# Minibinder interface with a cyanovirin-N domain-containing protein

The target is a cyanovirin-N domain-containing protein from leotiomyceta.

Target sequence: MHYSKILVASAFIQGGLSTGILTYSGPDCTGEVQEFTLLSGCLGAVPRFMSYKENGWGPHEERIAFYDKPGCDEGGFLYDTWAYNGDYFHSHQCYNLNGHSPNGEQFAVSISLESEIVI

Starting binder: SRERYRQLMVKDGRRLVVRMKQKRPENAGNPEFLRVLAEAEGADFAAMSDAELFDLVERQARVLAAAGEPQYLDHYRKLLAAYNAA

Backbone model:
Amino acid sequence: MHYSKILVASAFIQGGLSTGILTYSGPDCTGEVQEFTLLSGCLGAVPRFMSYKENGWGPHEERIAFYDKPGCDEGGFLYDTWAYNGDYFHSHQCYNLNGHSPNGEQFAVSISLESEIVI
Amino acid sequence: SRERYRQLMVKDGRRLVVRMKQKRPENAGNPEFLRVLAEAEGADFAAMSDAELFDLVERQARVLAAAGEPQYLDHYRKLLAAYNAA
């Protein structure tokens, strides 16, 4: 009798994992908190927030972008950063939205998670 | 395709103008930062050749890295590598 090897492909880190974020209505992670699990693409309408914390890393190197307009409208772009593994998205660190969008706002109402570089 | 990664670089060049304007007050004493910002504010990123585009975005990323925000240079390098591999 021959042994049949069952090959189990060890697929680490697949598209089912997503970046997690806690958003805060006030600066310095104060005020009302909301919890989101982000998928690649646009989260087009969230309660306005001025600060955030990491709440999970996705399986890939991803960028996160913040907008002062709904629907991830690029005209409302505030800034972006890396959102993985802690280099720019450290656990337990509060991040303020430090800057003004072209519209003069220091808060966001939409978020995009961008996995546009294929490796 | 290279065109996809070129379009992402155009997007980055425009976004970095926004970020550099935000950082301008802290960098008012840095002539290189101000020169690169002035050039980037006047640029038509979509109309530039690939070589001109990538050079300008790299310079934006480098002055932002010197200003304490190295994440943009990290992204530029990954995007350039993807462009070259396409």
């Amino acid at each position: 009798m021959h042994y049949s090897k069952i090959l189990v492909a060890s697929a680490f880190i697949q598209g089912g994992l997503s970046t997690g974020i806690l958003t805060y209505s006030g600066p310095d992670c104060t005020g009302e908190v909301q919890e989101f699990t982000l998928l690649s693409g646009c989260l087009g309408a969230v309660p306005r927030f001025m600060s955030y914390k990491e709440n999970g890393w996705g399986p890939h190197e991803e960028r996160i972008a913040f907008y002062d307009k709904p629907g991830c409208d690029e005209g409302g772009f505030l800034y972006d950063t890396w959102a993985y593994n802690g280099d720019y998205f450290h656990s337990h660190q509060c991040y303020n939205l430090n800057g003004h969008s072209p519209n003069g706002e220091q808060f966001a109402v939409s978020i995009s998670l961008e996995s546009e570089i294929v490796i | 395709s290279r065109e996809r990664y070129r379009q992402l670089m155009v997007k980055d060049g425009r976004r970095l103008v926004v970020r550099m304007k935000q950082k301008r007050p802290e960098n008012a004493g840095n002539p290189e930062f101000l020169r690169v910002l002035a050039e980037a504010e006047g640029a038509d990123f979509a109309a530039m050749s690939d070589a001109e585009l990538f050079d300008l975005v790299e310079r934006q990323a480098r002055v932002l890295a010197a200003a304490g925000e190295p994440q943009y240079l990290d992204h530029y390098r990954k995007l350039l590598a993807a462009y070259n591999a396409a």

All structures and binding outcomes described here are computed by a model, and none has been measured.

## Helix 1 and its target contacts

Trial 1 makes Q22E/K78R in the starting binder. On helix 1, Q22 hydrogen-bonds to the backbone of target L78 and H100; on helix 4, K78 forms a salt bridge with target E61 and rests against W82. Predicted affinity is much lower. E22 still touches H100 but loses the hydrogen bonds, and R78 keeps only the W82 contact. Glutamate cannot donate to a backbone carbonyl as glutamine can, which may explain part of the loss.

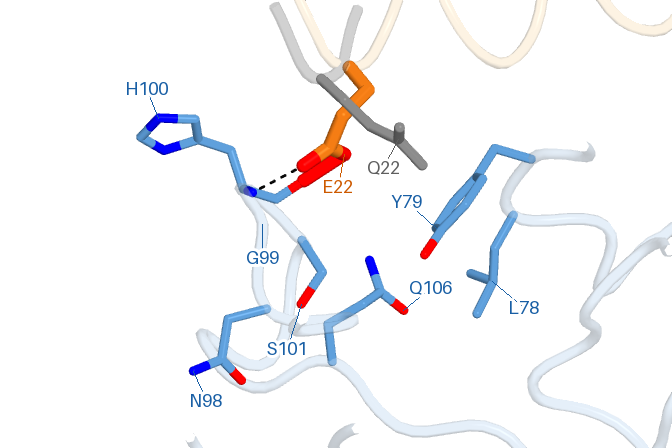
Q22E near target L78, G99 and H100, with the old side chain in gray, the new one in orange and target residues in blue. Only one of the repeated predictions is pictured each time, with dashes for its possible hydrogen bonds; the discussion ignores those that don't recur across predictions.

Trial 2 tests R15Q/R19K on helix 1. R15 forms salt bridges with target E74, D80 and E114, hydrogen-bonds to Y67 and lies against F77, while R19 touches target Y79 and the N98 backbone. The variant comes out far behind in the prediction, and the model cannot place it reliably. Removing a positive charge from among the target's carboxylates is a plausible cause, though R19K may contribute.

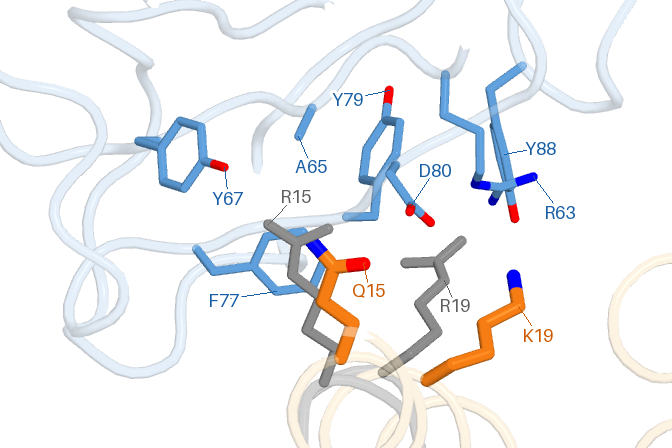
R15Q/R19K with target Y67, F77, Y79 and D80.

Trial 3, D12W/R15V, replaces the same arginine along with binder D12, which sits near the like charge of target D80. The pair is predicted to be strongly deleterious, and the binding mode is uncertain. Any relief of repulsion at position 12 is probably outweighed by valine's lack of reach and charge, or by the bulk of tryptophan.

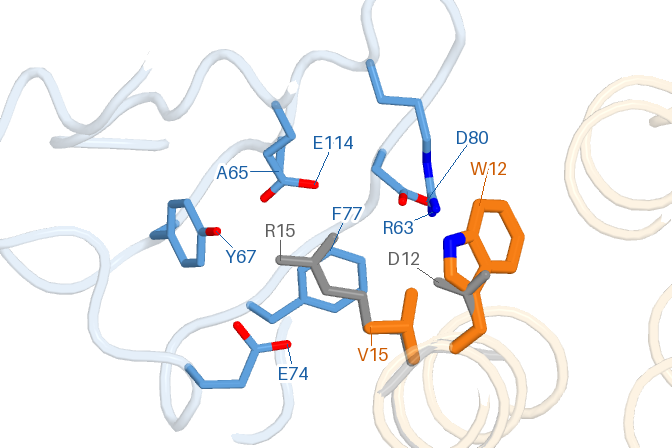
D12W/R15V laid onto the parent's pose, near target E74, D80 and E114.

## Helix 4 and the charged face of helix 1

Trial 4 combines Q71E/K78R on helix 4. Q71 touches target Y88 and hydrogen-bonds through its backbone to W82, and K78 contacts target E61 and W82. Predicted affinity increases, and this variant becomes the parent. E71 forms a salt bridge with target R63 and a hydrogen bond with T81. R78 keeps the lysine's contacts and also reaches target I117, while binder H75 gains a hydrogen bond to target E116. Pairing an acid with R63 is a reasonable explanation, but neither mutation is tested alone.

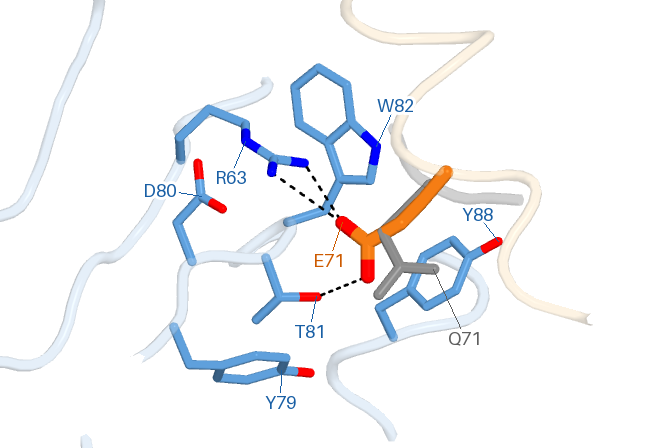
Q71E with target R63, T81, W82 and Y88.

Trial 5 introduces K11R/R15Q. In this parent K11 only grazes target E74 and E114, whereas R15 is paired with the acidic cluster. Predicted affinity decreases sharply, and no dependable complex emerges. An arginine one helical turn away apparently cannot stand in for R15.

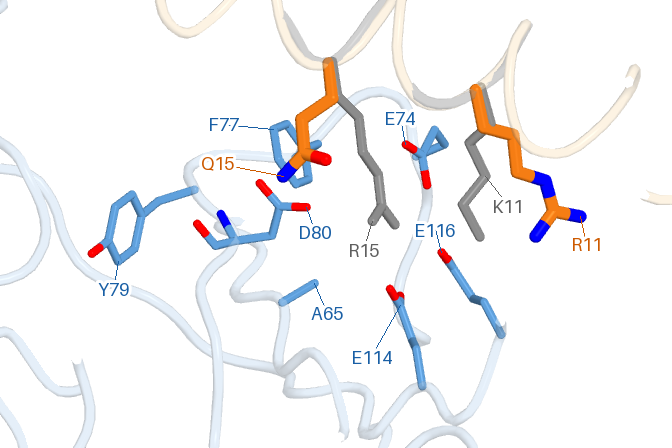
K11R/R15Q laid onto the parent's pose, near target E74, D80 and E114.

In trial 6 the mutations are K23R/E71Y. K23, on helix 1, leans on target H100, and E71 engages target R63, T81 and Y88. The variant is inferior by the score. R23 hardly reaches H100, while Y71 hydrogen-bonds to target R63 and D80 and lies against T81, W82 and Y88. These contacts may not repay the lost salt bridge, even though binder D12 now pairs with R63.

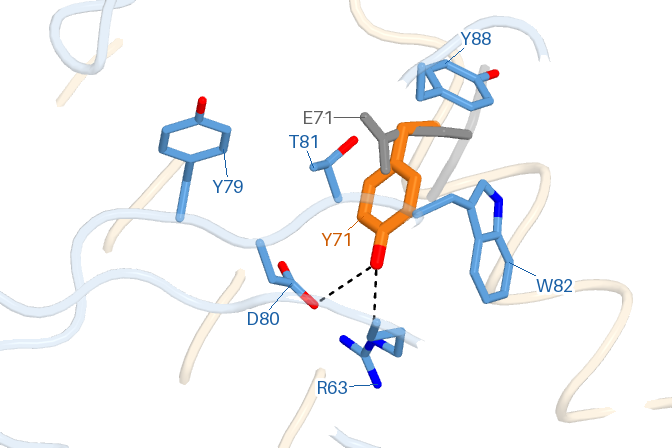
E71Y from trial 6, with target R63, D80, W82 and Y88.

Trial 7, K11E/E71Y, changes the lysine at the edge of target E74 and E114 and the glutamate paired with target R63. Predicted affinity is far lower. The binder moves on the target and E11 makes no lasting contact, while Y71 hydrogen-bonds to target D80 but not R63. The drop exceeds that of trial 6, suggesting that the acidic surface repels a glutamate at position 11.

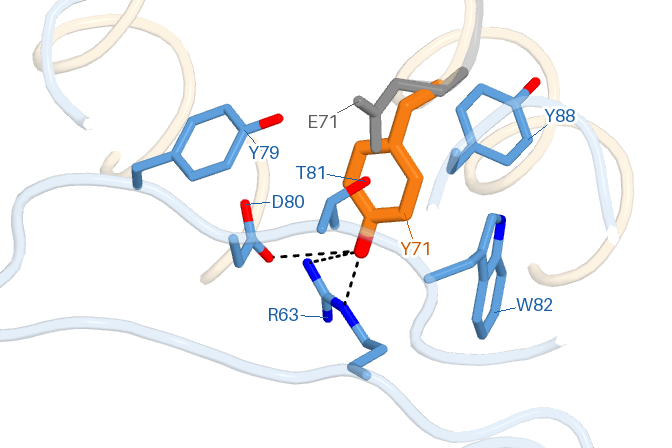
E71Y from trial 7, with target D80, T81, W82 and Y88.

Trial 8 places tyrosines at two sites with R15Y/A82Y. R15 sits in the acidic cluster, and A82, on helix 4, brushes target I117. The prediction puts this variant far behind, without a trustworthy binding mode. Tyrosine could in principle stack with target F77, but it offers no charge to the surrounding acids.

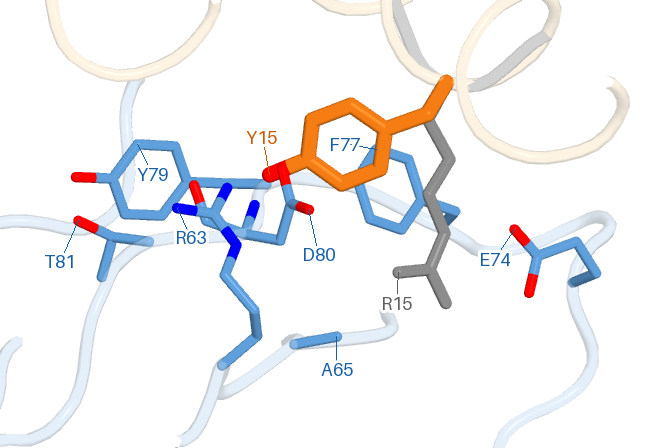
R15Y laid onto the parent's pose, near target E74, F77 and D80.

Trial 9 makes R4L/E71Y. R4, early in helix 1, hydrogen-bonds to the backbone of target E116, and E71 pairs with target R63. Predicted affinity decreases. L4 cannot make that hydrogen bond, and binder H75 also loses its bond to E116. Y71 sits much as in trial 7, and target R63 now lies near binder D12 and the like charges of K11 and R15. Every E71Y variant trails the parent, which suggests that glutamate suits this site better, although tyrosine never appears alone.

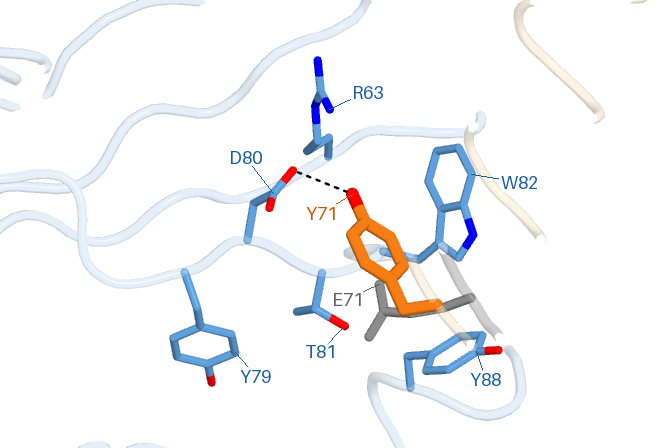
E71Y from trial 9, with target R63, D80, T81 and Y88.

## The acidic cluster and the W82 surface

Trial 10 is R15K/A82D, altering the arginine among the target's acids and the alanine beside target I117. It is predicted to be highly deleterious. The binder shifts, D82 finds no stable partner, and K15 retains only target D80 and F77. Positive charge alone may be insufficient, since arginine's broad guanidinium group can bond in more directions than lysine's amine. The added acid could also cost something.

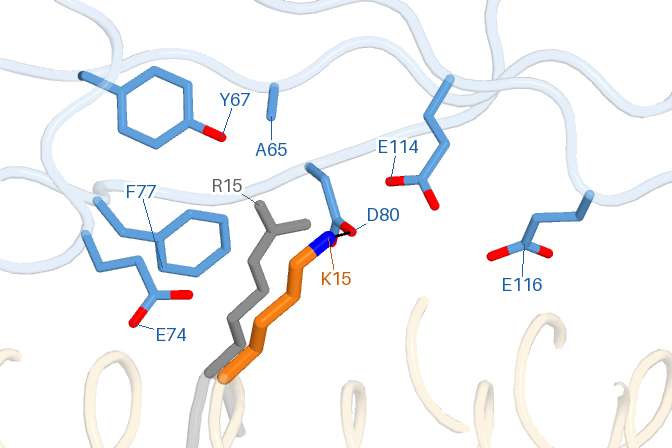
R15K with target Y67, E74, D80 and E114.

Trial 11 tests R15L/P25N on helix 1. Unlike the heavily engaged R15, P25 has no consistent target contact. Predicted affinity is much lower, and the binder's placement is unresolved. Leucine would probably leave the target's carboxylates facing a nonpolar group.

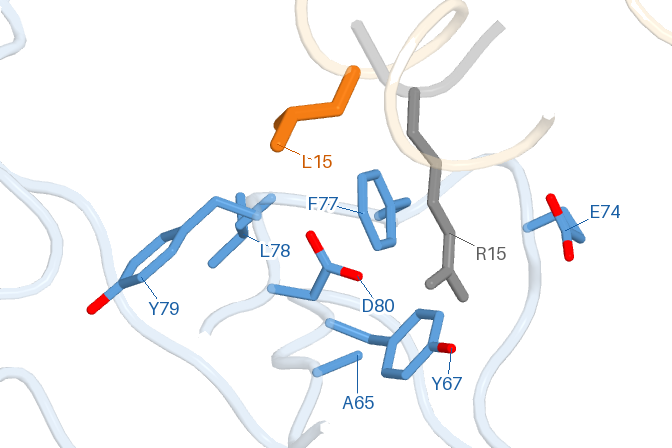
R15L with target Y67, E74, F77 and D80.

Trial 12, R15N/R78L, removes the arginine at the acidic cluster and the one contacting target E61, W82 and I117. The result is far inferior by the score. In an altered binding position, N15 touches only target F77, and L78 stays against W82 and I117 without the salt bridge. Both sites keep nonpolar contacts, so lost charge pairing is the likely reason.

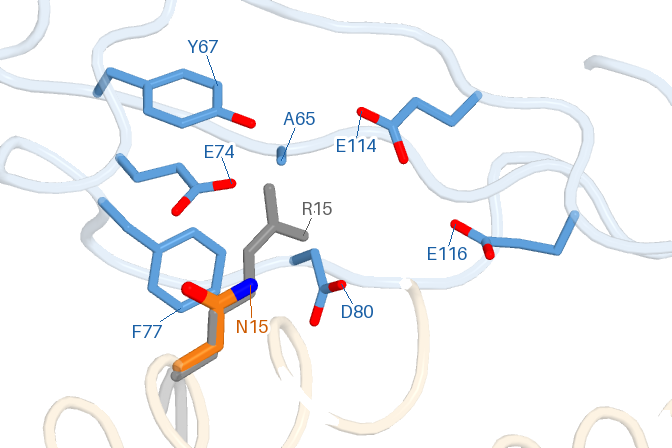
R15N with target E74, F77, D80 and E114.

Trial 13 makes H75N/A82I on helix 4. H75 lies against target R63 and W82 and hydrogen-bonds to E116, while A82 just reaches target I117. Predicted affinity falls steeply. N75 hydrogen-bonds to W82, and I82 meets target E61 and W82, but the binder is displaced and helix 1 loses contacts with target F77, L78 and Y79. Loss of the histidine ring, extra bulk at position 82, or both may be responsible.

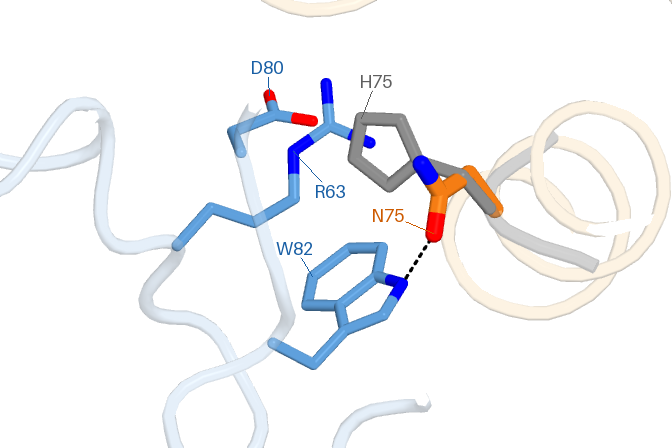
H75N with target R63, D80 and W82, the old binder laid onto the new pose.

## The flanks of both helices

Trial 14 introduces Y5R/R19D on helix 1. Y5 skims target E116 and V118, and R19 rests on target Y79. The variant comes out well behind in the prediction, by a large margin and with no reliable placement. A short acid probably cannot cover Y79 and adds negative charge near an acidic surface, though Y5R may share the blame.

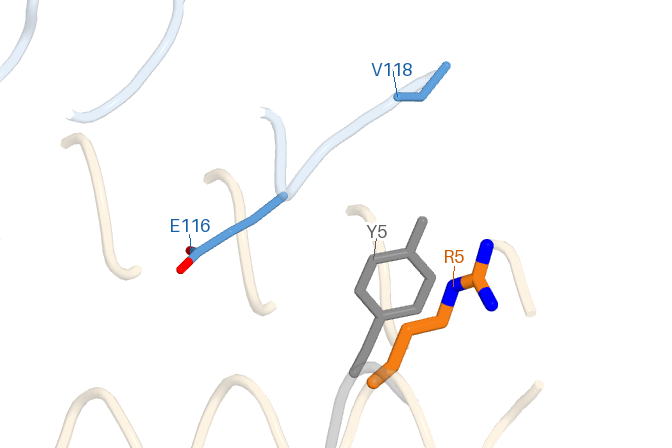
Y5R laid onto the parent's pose, near target E116 and V118.

Trial 15 is Q22N/Y72R. Q22 hydrogen-bonds to the backbone of target L78, and Y72, on helix 4, to that of target D80. Predicted affinity is higher, and this variant becomes the parent. N22 bonds to the target G99 backbone instead, and binder R19 takes over the L78 backbone. R72 keeps the backbone bond and adds a salt bridge with D80, despite approaching the positive target R63. The added charge pair and the rearranged hydrogen bonds could each contribute.

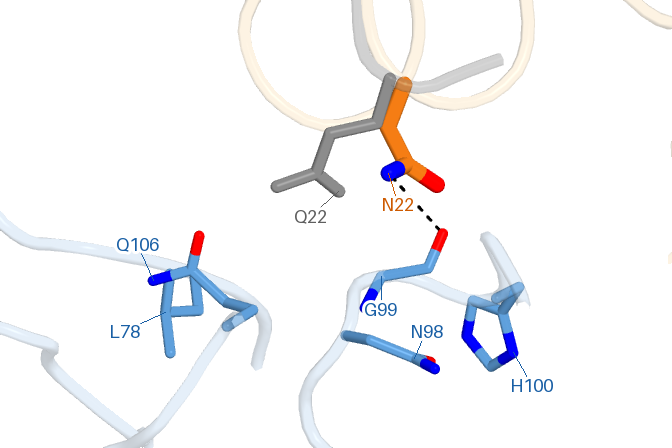
Q22N with target L78, N98, G99 and H100.

Trial 16 tests R19M/L79A. R19 covers target F77 and Y79 and bonds to the L78 backbone, while binder L79, on helix 4, sits against target I117. The combination is predicted to be deleterious. M19 preserves the aromatic contacts but not the hydrogen bond, and A79 scarcely reaches I117. Either loss could explain the result, which a new bond from binder E71 to target W82 does not offset.

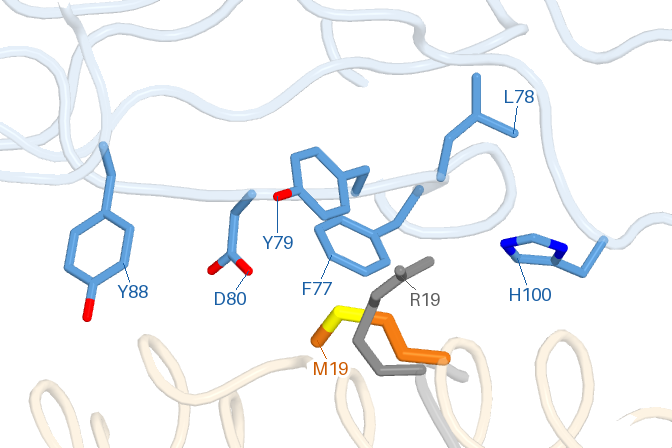
R19M with target F77, L78 and Y79.

Trial 17 combines E69W/R78H. E69, in a binder loop, has no persistent target contact, and R78 lies against target W82 and I117. Predicted affinity is lower. W69 reaches target Y79 and H100, and H78 touches target E61, W82 and E116, bonding to the E116 backbone. Binder R4 trades its bond to the E116 backbone for one to I117. These contacts do not clearly explain the decrease.

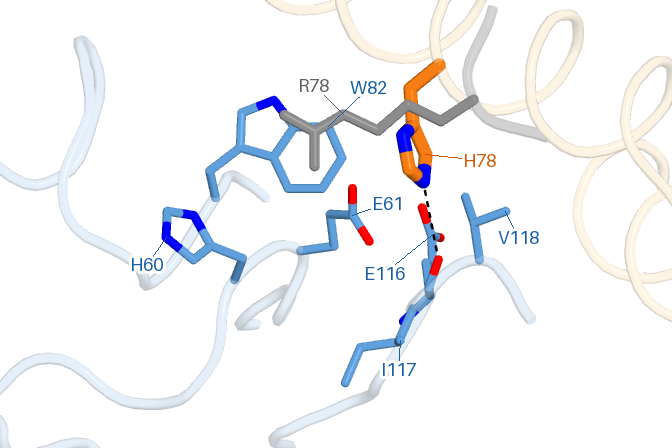
R78H with target E61, W82, E116 and I117.

## What the target favors

The best design is that of trial 15, which carries Q22N/Q71E/Y72R/K78R and is far superior to the start by the score. Its interface is predicted with confidence.

Final binder: SRERYRQLMVKDGRRLVVRMKNKRPENAGNPEFLRVLAEAEGADFAAMSDAELFDLVERQARVLAAAGEPERLDHYRRLLAAYNAA

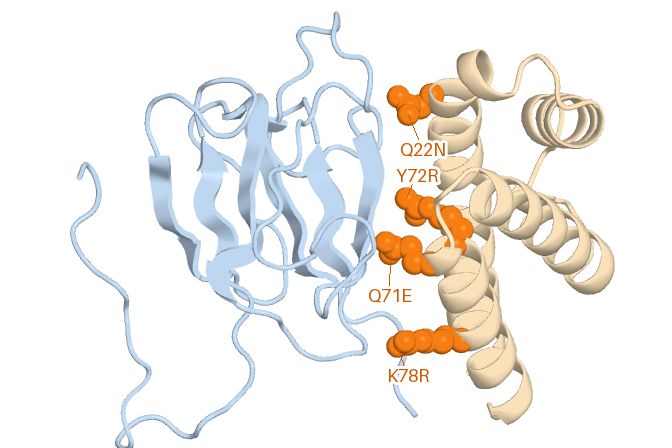
The final complex, with the target in pale blue, the binder in pale orange and side chains that differ from the start as orange spheres.

Above all, the predictions favor arginine at binder position 15, engaging target E74, D80, E114, Y67 and F77. Every replacement, including lysine, accompanies a large predicted loss, although each comes with a second mutation. Binder K11 and R72 add positive partners for target E114 and D80. Around this center, the favored design uses hydrogen-bond donors against the target backbone: R4 to S115 and E116, R19 to L78, and N22 to G99. Binder V18 and the long stem of R19 cover target F77, with R19 also reaching Y79.

On helix 4, the predictions favor H75 against target R63, W82 and E116, with long side chains, R78 and L79, over the W82 and I117 surface. Glutamate is the preferred residue tried at 71, but its salt bridge to target R63 is not among the final model's contacts, so its role is less certain.

The predictions argue against acids at binder positions 11, 19 and 22, tyrosine at 71, and enlarging A82, though all of this evidence comes from paired mutations. They favor preserving charge pairs and backbone hydrogen bonds over adding aromatic bulk.